# An antibody Fv against a DUF1922 protein

The target is a DUF1922 domain-containing protein from a Candidatus Bathyarchaeota archaeon.

Target sequence: MENNLYSIIQCYSCGHLLLSKSGQKTKRCSYCNIRLKINKVKILAQVKSASDASRTIIALKQKRRIE

Starting Fv: VH: QVQLPESGPRLVKPSETLSLTCSVSGESVSTGGTIWTWIRQHPGKGLEWIGNIYLRGITDYSPSLKTRLTISIDTSKNQFYLRLNSATAADTAVYYCARRDLGRGEYRGRFWTDVVWGQGTTVTVSS VL: DIVMTQSPLSLPVTPGEPASISCRSSQSVLDDDGGTYLDWYLQKPGQSPQLLIYLASNRASGVPDRFSGSGSGTYFTLKISRVEAEDVGVYYCMQSLETPYTFGQGTKVEIK

This is the structural model for those sequences.
């Protein structure tokens, strides 16, 4: 069984945080429909599962608000 | 309501830089979820996509032009720009800027598109 | 790059008659979201292009219902049920699935 990693990425058009599977080359933003090229996005964190993603996204939003 | 006039020199000498401005009115270029685009049309020919710029400054360029191409955005002036270095006669065209909106999030779904084009500006590359 | 091929390239029409333009893509423009990213534009003489159809079959705002788009996979059709004099110009299909966005060669529609 492979251990699949996910990346938390930021849409470079609308700024929303999204989840991308390891190995994806593109991801369509579910908020603004822009088809993102993953090699151009900012990766904010990596997580082991989609279920860990919401806690991590909340923490990232809190950190970014402070900054 | 949204308007996108293009401006810049109409005559460019070979090897010089072609520079154009798209001035956006009726909407802020800081609106998230919008694609700001340059497209050109060669004399007597069809349309060619040049590139996109997104709010956070990320660009996506036509592979055939990308080594000479810079697209940039100035949110304080509500403008975005095209620079094409080392111009040749093959760059003679009408240049359009465009705003593309693909429908946003849960309110709009994924099946909505709106596109607004500028009026176009003719650029001739000639000695 | 996805190559878009239009047919015919020239289409003389009689007002009141139907017209049809086809567009073929070198690969599918269907995305994982179920959307088919094929658009149609009209460039009237002396004007900028204007969006007619998006996502293969949806009319843009203000476009008359005599225009319709259909198709899937790699083959698409724009139909005008009854051509009017104001419909003259060059029609382009465009794929907007992936960059570089690419256009067909254009179909010049004119009154014969």

Binder residues carry H: or L: for the heavy or light chain, numbered sequentially along each, and target residues have no prefix. All structures and binding effects here come from computer modelling, not measurement.

At the start, CDR-H1 and CDR-H2 settle around the target's Tyr12, Ser13 and Ile34, with H:Asp60 reaching Lys37 and Lys40. CDR-H3 lies against Asn33 and Ile34, while light-chain carboxylates meet Arg28 and Arg35. Each step changes the best design so far and is compared with it.

## The heavy loops and the basic side chains

Step 1 makes H:Leu102Phe and L:Glu98Lys, and this variant is predicted to bind worse. The phenylalanine still lies against Asn33 and Ile34, but the backbone hydrogen bond to Asn33 goes. The charge reversal also removes a salt bridge to Arg35, a plausible cost on so basic a surface.

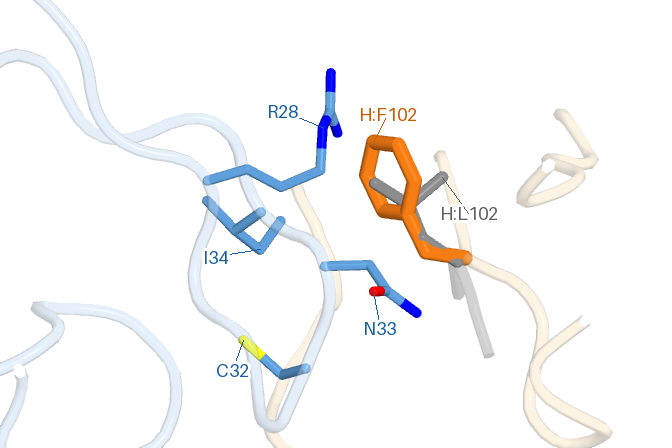
H:Leu102Phe near Asn33 and Ile34, with the old side chain gray, the new one orange and target residues blue. The close-ups each come from a single predicted structure, whose polar contacts are dashed; a bond that most other predictions lack is treated as absent in the text.

If H:Arg56Ile, H:Asp60Asn and L:Asp33Glu are made in step 2, binding is likely to be poorer. The isoleucine keeps the backbone bond to Tyr12 but loses Gly15, and the glutamate still pairs with Arg28. Neutral H:Asn60 trades the Lys37 salt bridge for a hydrogen bond to Lys40, which may be the more costly exchange.

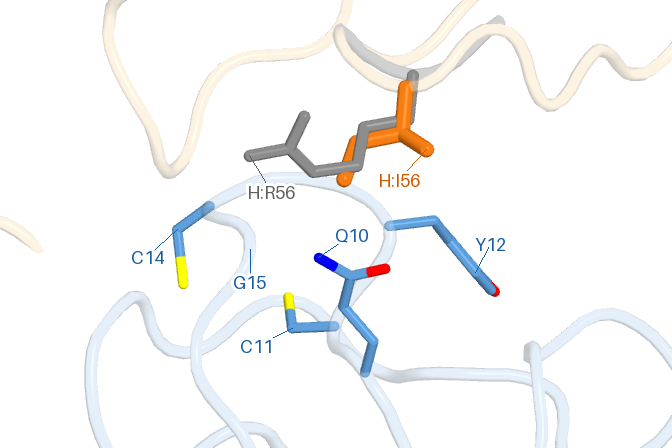
H:Arg56Ile beside Tyr12 and Gly15.

Make H:Gly33Tyr and H:Arg104Leu in step 3, and predicted binding drops sharply, with no reliable placement of the Fv. H:Gly33 had bonded to Ser13 through its backbone, whereas H:Arg104 only grazed Tyr31 and Cys32. A ring may not fit where the glycine was, though neither change is tested alone.

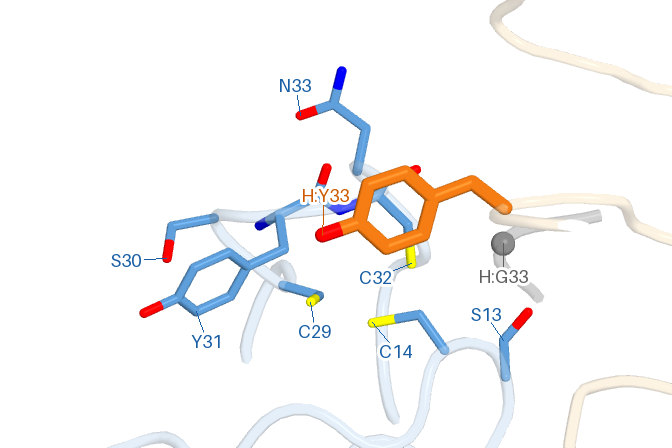
H:Gly33Tyr near Ser13 and Cys32, with the variant laid onto the earlier pose.

In step 4, L:Gly35Asp and L:Thr99Asp are expected to improve binding. The glycine had no lasting contact, and its replacement forms a salt bridge with Arg28. At L:99, a hydrogen bond to Lys37 becomes a salt bridge. Both fit the idea that this positive surface rewards well-placed carboxylates, and both are carried forward.

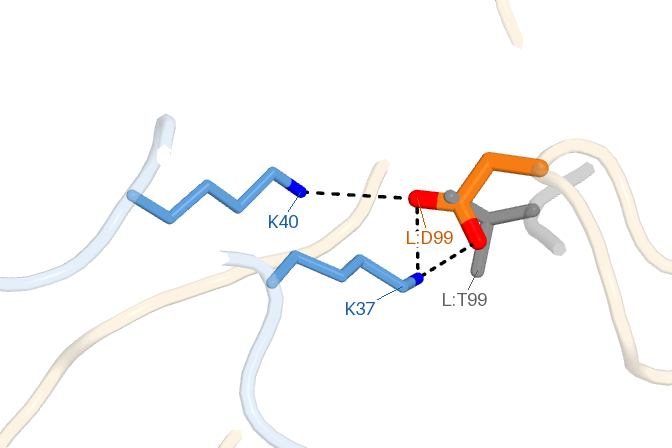
L:Thr99Asp by Lys37 and Lys40, with the old binder laid onto the new pose.

## Around Tyr12, Ser13 and Ile34

Carrying H:Thr34Val, H:Leu55Pro and H:Leu102Arg, the step 5 variant probably binds about as well as the best design so far. The valine gains a backbone bond to Ser13, and the proline touches Ser13 as the leucine did. The arginine keeps the Asn33 and Ile34 packing but brings positive charge near Arg28. Gains and costs may cancel, and nothing is kept.

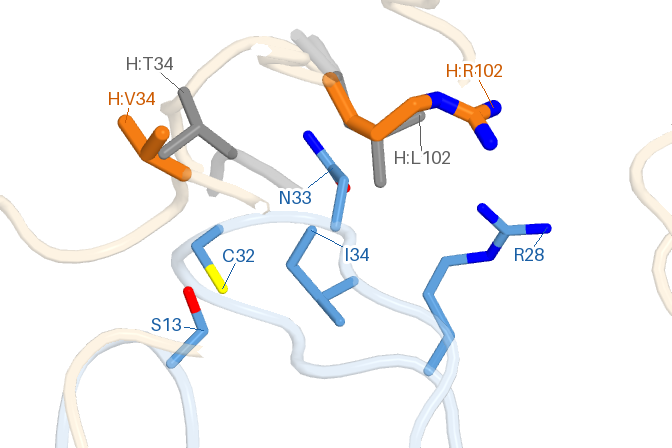
H:Leu102Arg and H:Thr34Val among Ser13, Arg28, Asn33 and Ile34.

Step 6 pairs H:Tyr54Leu with H:Arg56Met, which on this prediction would make binding much weaker. The tyrosine had rested on Tyr12 and Ile34, and the arginine ran along Tyr12, Ser13 and Gly15. No dependable pose emerges, perhaps because two neighbouring supports are altered at once.

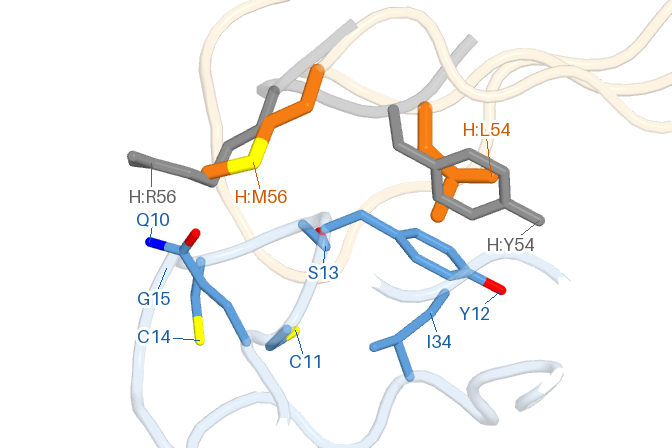
H:Arg56Met and H:Tyr54Leu near Tyr12, Ser13 and Ile34.

For the H:Tyr54Ile and H:Arg56Met variant of step 7, the modelled interface is far worse, again with an uncertain pose. Neither aliphatic side chain offers the broad face of a ring to Tyr12 and Ile34, but the methionine common to both variants could also be responsible.

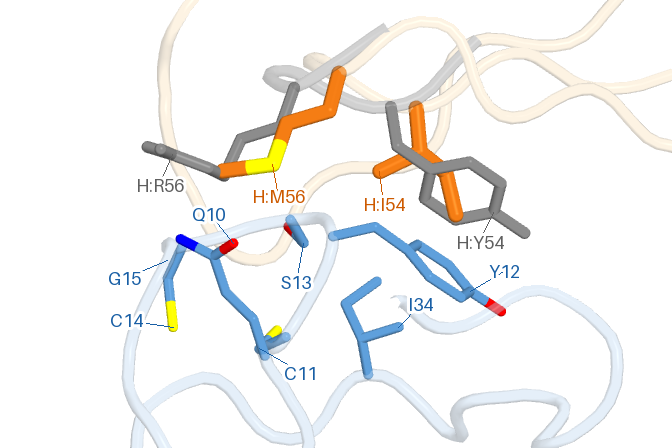
H:Arg56Met and H:Tyr54Ile near Tyr12, Gly15 and Ile34.

With H:Tyr54Thr, L:Asp32Arg and L:Leu97Phe in step 8, binding is likely to be much poorer, and the model cannot settle on a complex. The ring is missing again, this time with H:Arg56 intact. However, L:32, previously without a stable contact, turns positive, and L:97, whose backbone bonded to Arg35, grows bulkier, so the cause remains open.

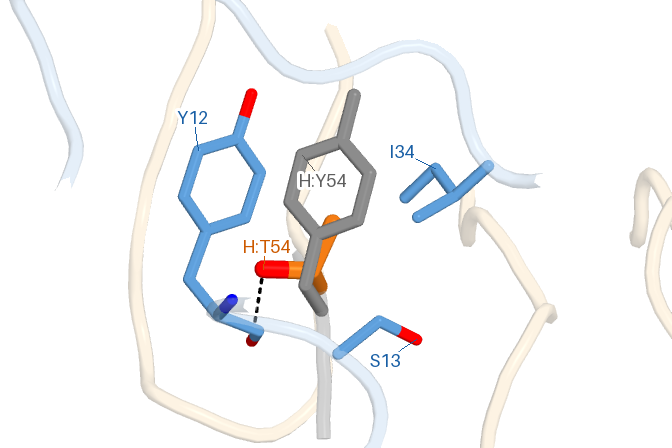
H:Tyr54Thr beside Tyr12, Ser13 and Ile34.

Introduce H:Leu102Tyr, H:Gly103Phe and L:Asp32Ser in step 9, and computed binding goes up. The tyrosine covers Asn33 and Ile34 as the leucine did, the phenylalanine finds no consistent partner, and the serine just brushes Thr26. Nearby, L:Asp31 gains a hydrogen bond to Thr26, while a Ser13 bond shifts from H:Gly33 to H:Gly32. These contacts do not clearly explain the gain. All three changes are carried forward.

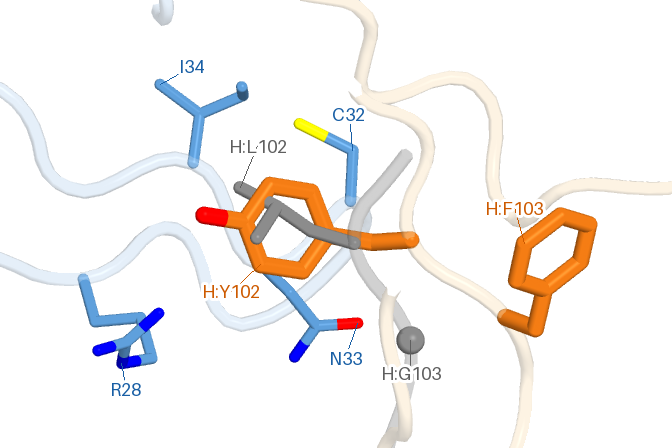
H:Leu102Tyr and H:Gly103Phe near Arg28, Asn33 and Ile34.

In step 10, H:Tyr54Phe, H:Leu55Asn and H:Arg56Tyr are expected to weaken binding greatly, leaving no trustworthy pose. A ring remains at H:54, so the trouble may lie in the polar replacement for the leucine against Ser13, or in a rigid tyrosine where the flexible arginine followed Tyr12 and Gly15.

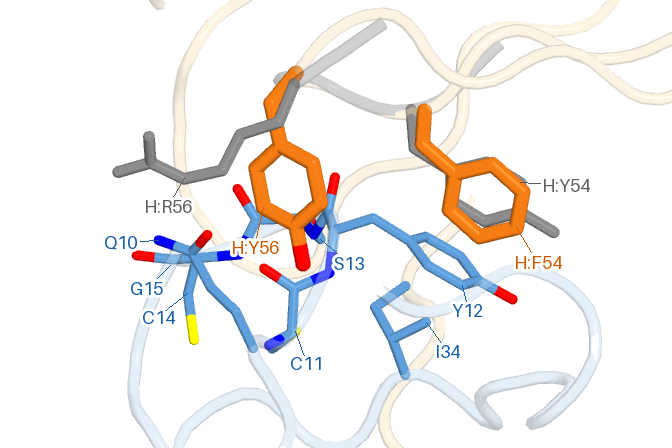
H:Arg56Tyr and H:Tyr54Phe near Tyr12, Ser13 and Gly15, with the variant laid onto the earlier pose.

## Around Arg28 and Arg35

With L:Asp31His, L:Asp33Asn and L:Asp35Leu, the step 11 variant is probably a far weaker binder. The histidine keeps the hydrogen bond to Thr26, but its position loses the Arg35 salt bridge, and both aspartate bridges to Arg28 vanish. This suggests that CDR-L1 needs charge here, and that polarity alone is not enough.

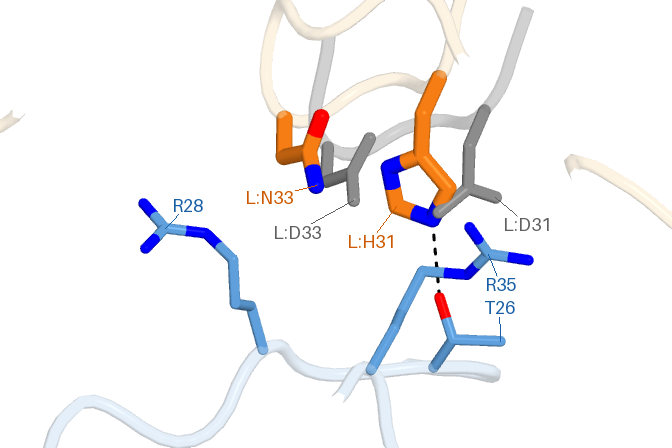
L:Asp31His and L:Asp33Asn near Thr26, Arg28 and Arg35.

Step 12 combines H:Ile35Pro, H:Phe111Gly and L:Tyr37Trp, which would make predicted binding far weaker, with no credible pose. The isoleucine had contacted Ile34, the phenylalanine Arg28 and Asn33, and the tyrosine both arginines. Proline constrains the backbone, glycine removes a packing surface and tryptophan lacks the hydroxyl, so any could contribute.

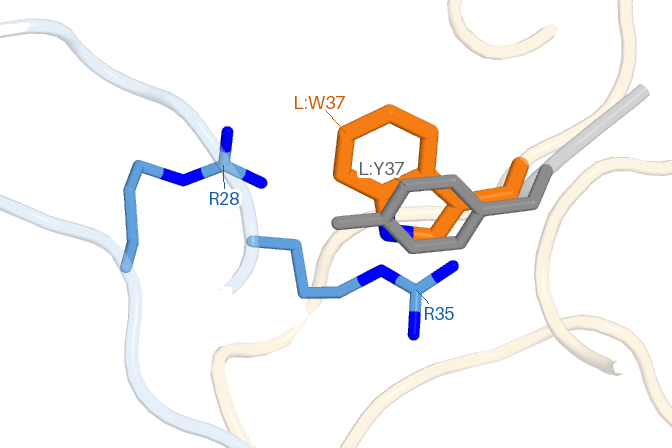
L:Tyr37Trp beside Arg28 and Arg35.

## CDR-H2 and the flanking heavy loops

For H:Tyr54Phe with H:Phe111Leu in step 13, the interface is modelled as worse. H:Phe54 still meets Tyr12 and Ile34 and adds Ser13, while H:Leu111 stays against Arg28 and Asn33. The bond from H:Gly32 to Ser13 is lost, but the contacts otherwise offer little explanation.

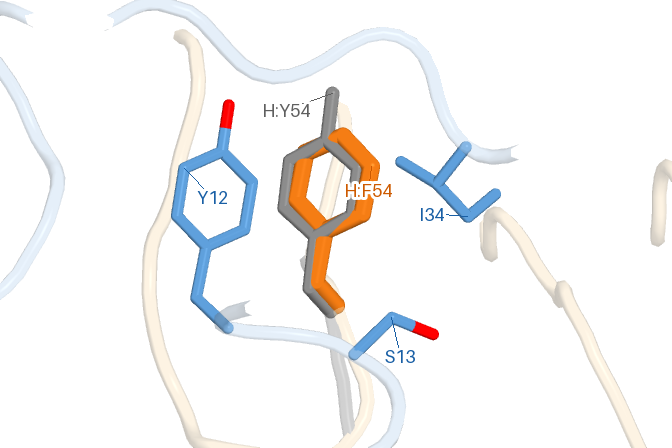
H:Tyr54Phe against Tyr12, Ser13 and Ile34.

If step 14 pairs H:Arg56Leu with H:Phe111Leu, binding is likely to be comparable, and neither change is kept. H:Leu56 preserves the backbone bond to Tyr12 and touches Gln10 in place of Ser13 and Gly15, while H:Leu111 retains its partners. Apparently neither the charge at H:56 nor the ring at H:111 is indispensable.

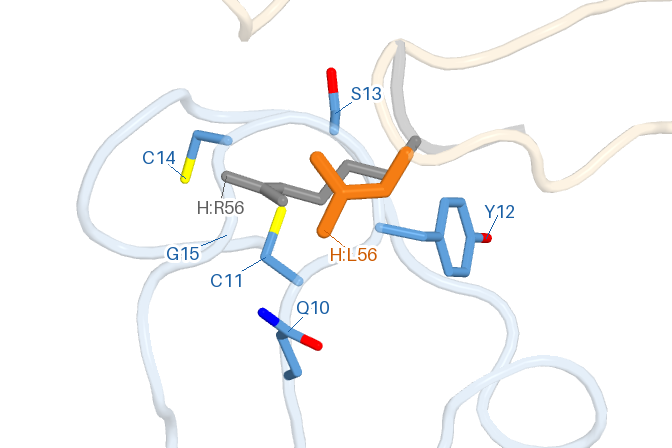
H:Arg56Leu beside Gln10, Tyr12 and Gly15.

Make H:Leu55Phe, H:Thr59Val and H:Asp60Glu in step 15, and predicted binding goes down. The glutamate maintains salt bridges to both Lys37 and Lys40. However, the valine loses the backbone bond to Lys40, and the phenylalanine only skims Tyr12 and Ser13. Keeping the charge apparently does not guarantee the fit.

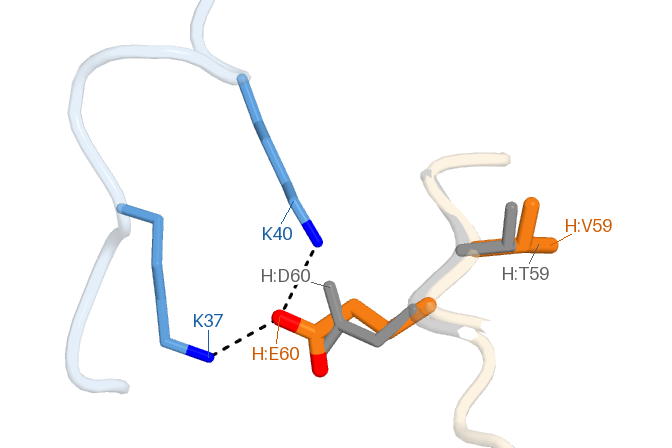
H:Asp60Glu and H:Thr59Val near Lys37 and Lys40.

In step 16, H:Thr34Asn and H:Arg100Ile are expected to weaken binding. The asparagine loses the threonine's backbone bond to Ser13, and the bridge from L:Asp35 to Arg28 disappears too. Neither residue at H:100 holds a contact with the target, so any effect there is presumably indirect, perhaps through loop shape.

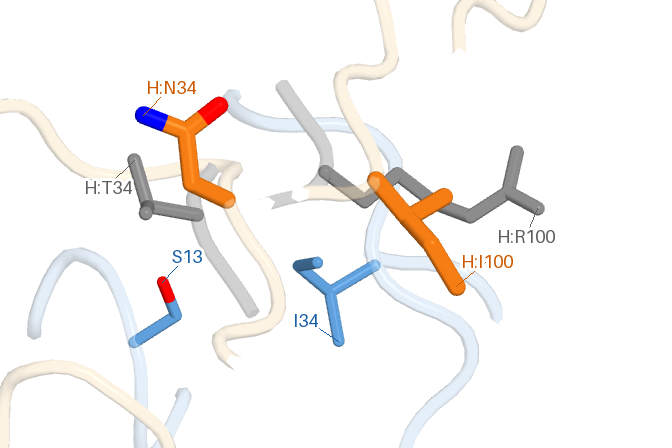
H:Thr34Asn and H:Arg100Ile, with the target's Ser13 and Ile34.

Carrying H:Thr34Asn, H:Tyr54Phe and H:Arg56Leu, the step 17 variant probably binds no differently, and it is not adopted. Here the asparagine does keep the Ser13 bond, the ring covers Tyr12, Ser13 and Ile34, and the leucine holds the backbone bond to Tyr12. So H:Asn34 and H:Phe54 can both be tolerated, depending on what accompanies them.

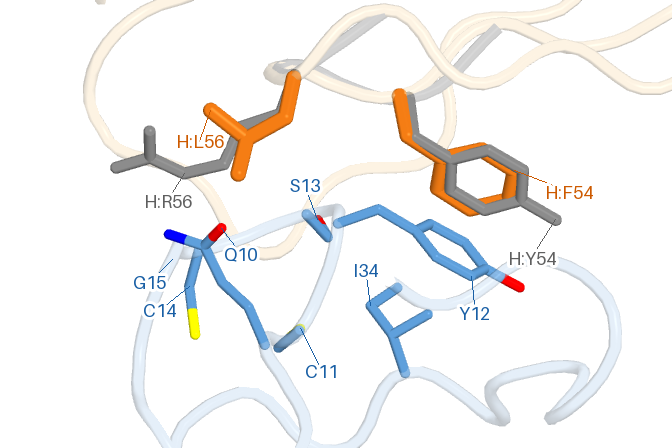
H:Arg56Leu and H:Tyr54Phe among Gln10, Tyr12, Ser13 and Ile34.

## What the target wants

The best design overall comes from step 9 and carries H:Leu102Tyr, H:Gly103Phe, L:Asp32Ser, L:Gly35Asp and L:Thr99Asp. It is predicted to bind far better than the start, although the modelled interface is only moderately certain.

Final Fv: VH: QVQLPESGPRLVKPSETLSLTCSVSGESVSTGGTIWTWIRQHPGKGLEWIGNIYLRGITDYSPSLKTRLTISIDTSKNQFYLRLNSATAADTAVYYCARRDYFRGEYRGRFWTDVVWGQGTTVTVSS VL: DIVMTQSPLSLPVTPGEPASISCRSSQSVLDSDGDTYLDWYLQKPGQSPQLLIYLASNRASGVPDRFSGSGSGTYFTLKISRVEAEDVGVYYCMQSLEDPYTFGQGTKVEIK

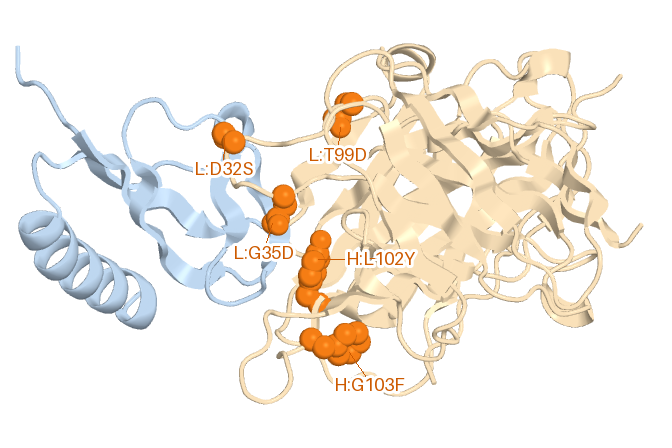
The final complex, with the target pale blue, the binder pale orange and side chains that differ from the start as orange spheres.

The predictions favor carboxylates facing the basic residues: L:Asp33 and L:Asp35 at Arg28, L:Asp31 at Arg35, L:Asp99 at Lys37, and H:Asp60 at both Lys37 and Lys40. They also favor an aromatic ring at H:54 over Tyr12 and Ile34, and backbone bonds from CDR-H1 to Ser13, H:56 to Tyr12 and H:59 to Lys40. Arginine or leucine can serve at H:56, and phenylalanine or leucine at H:111. The best design also lays H:Tyr102 across Asn33 and Ile34, and sets L:Tyr37 against both Arg28 and Arg35.

They disfavor neutralizing or reversing the acids that form salt bridges, losing the H:54 ring, and probably adding bulk at H:33. Since every step made several changes at once, these preferences are inferences from combinations.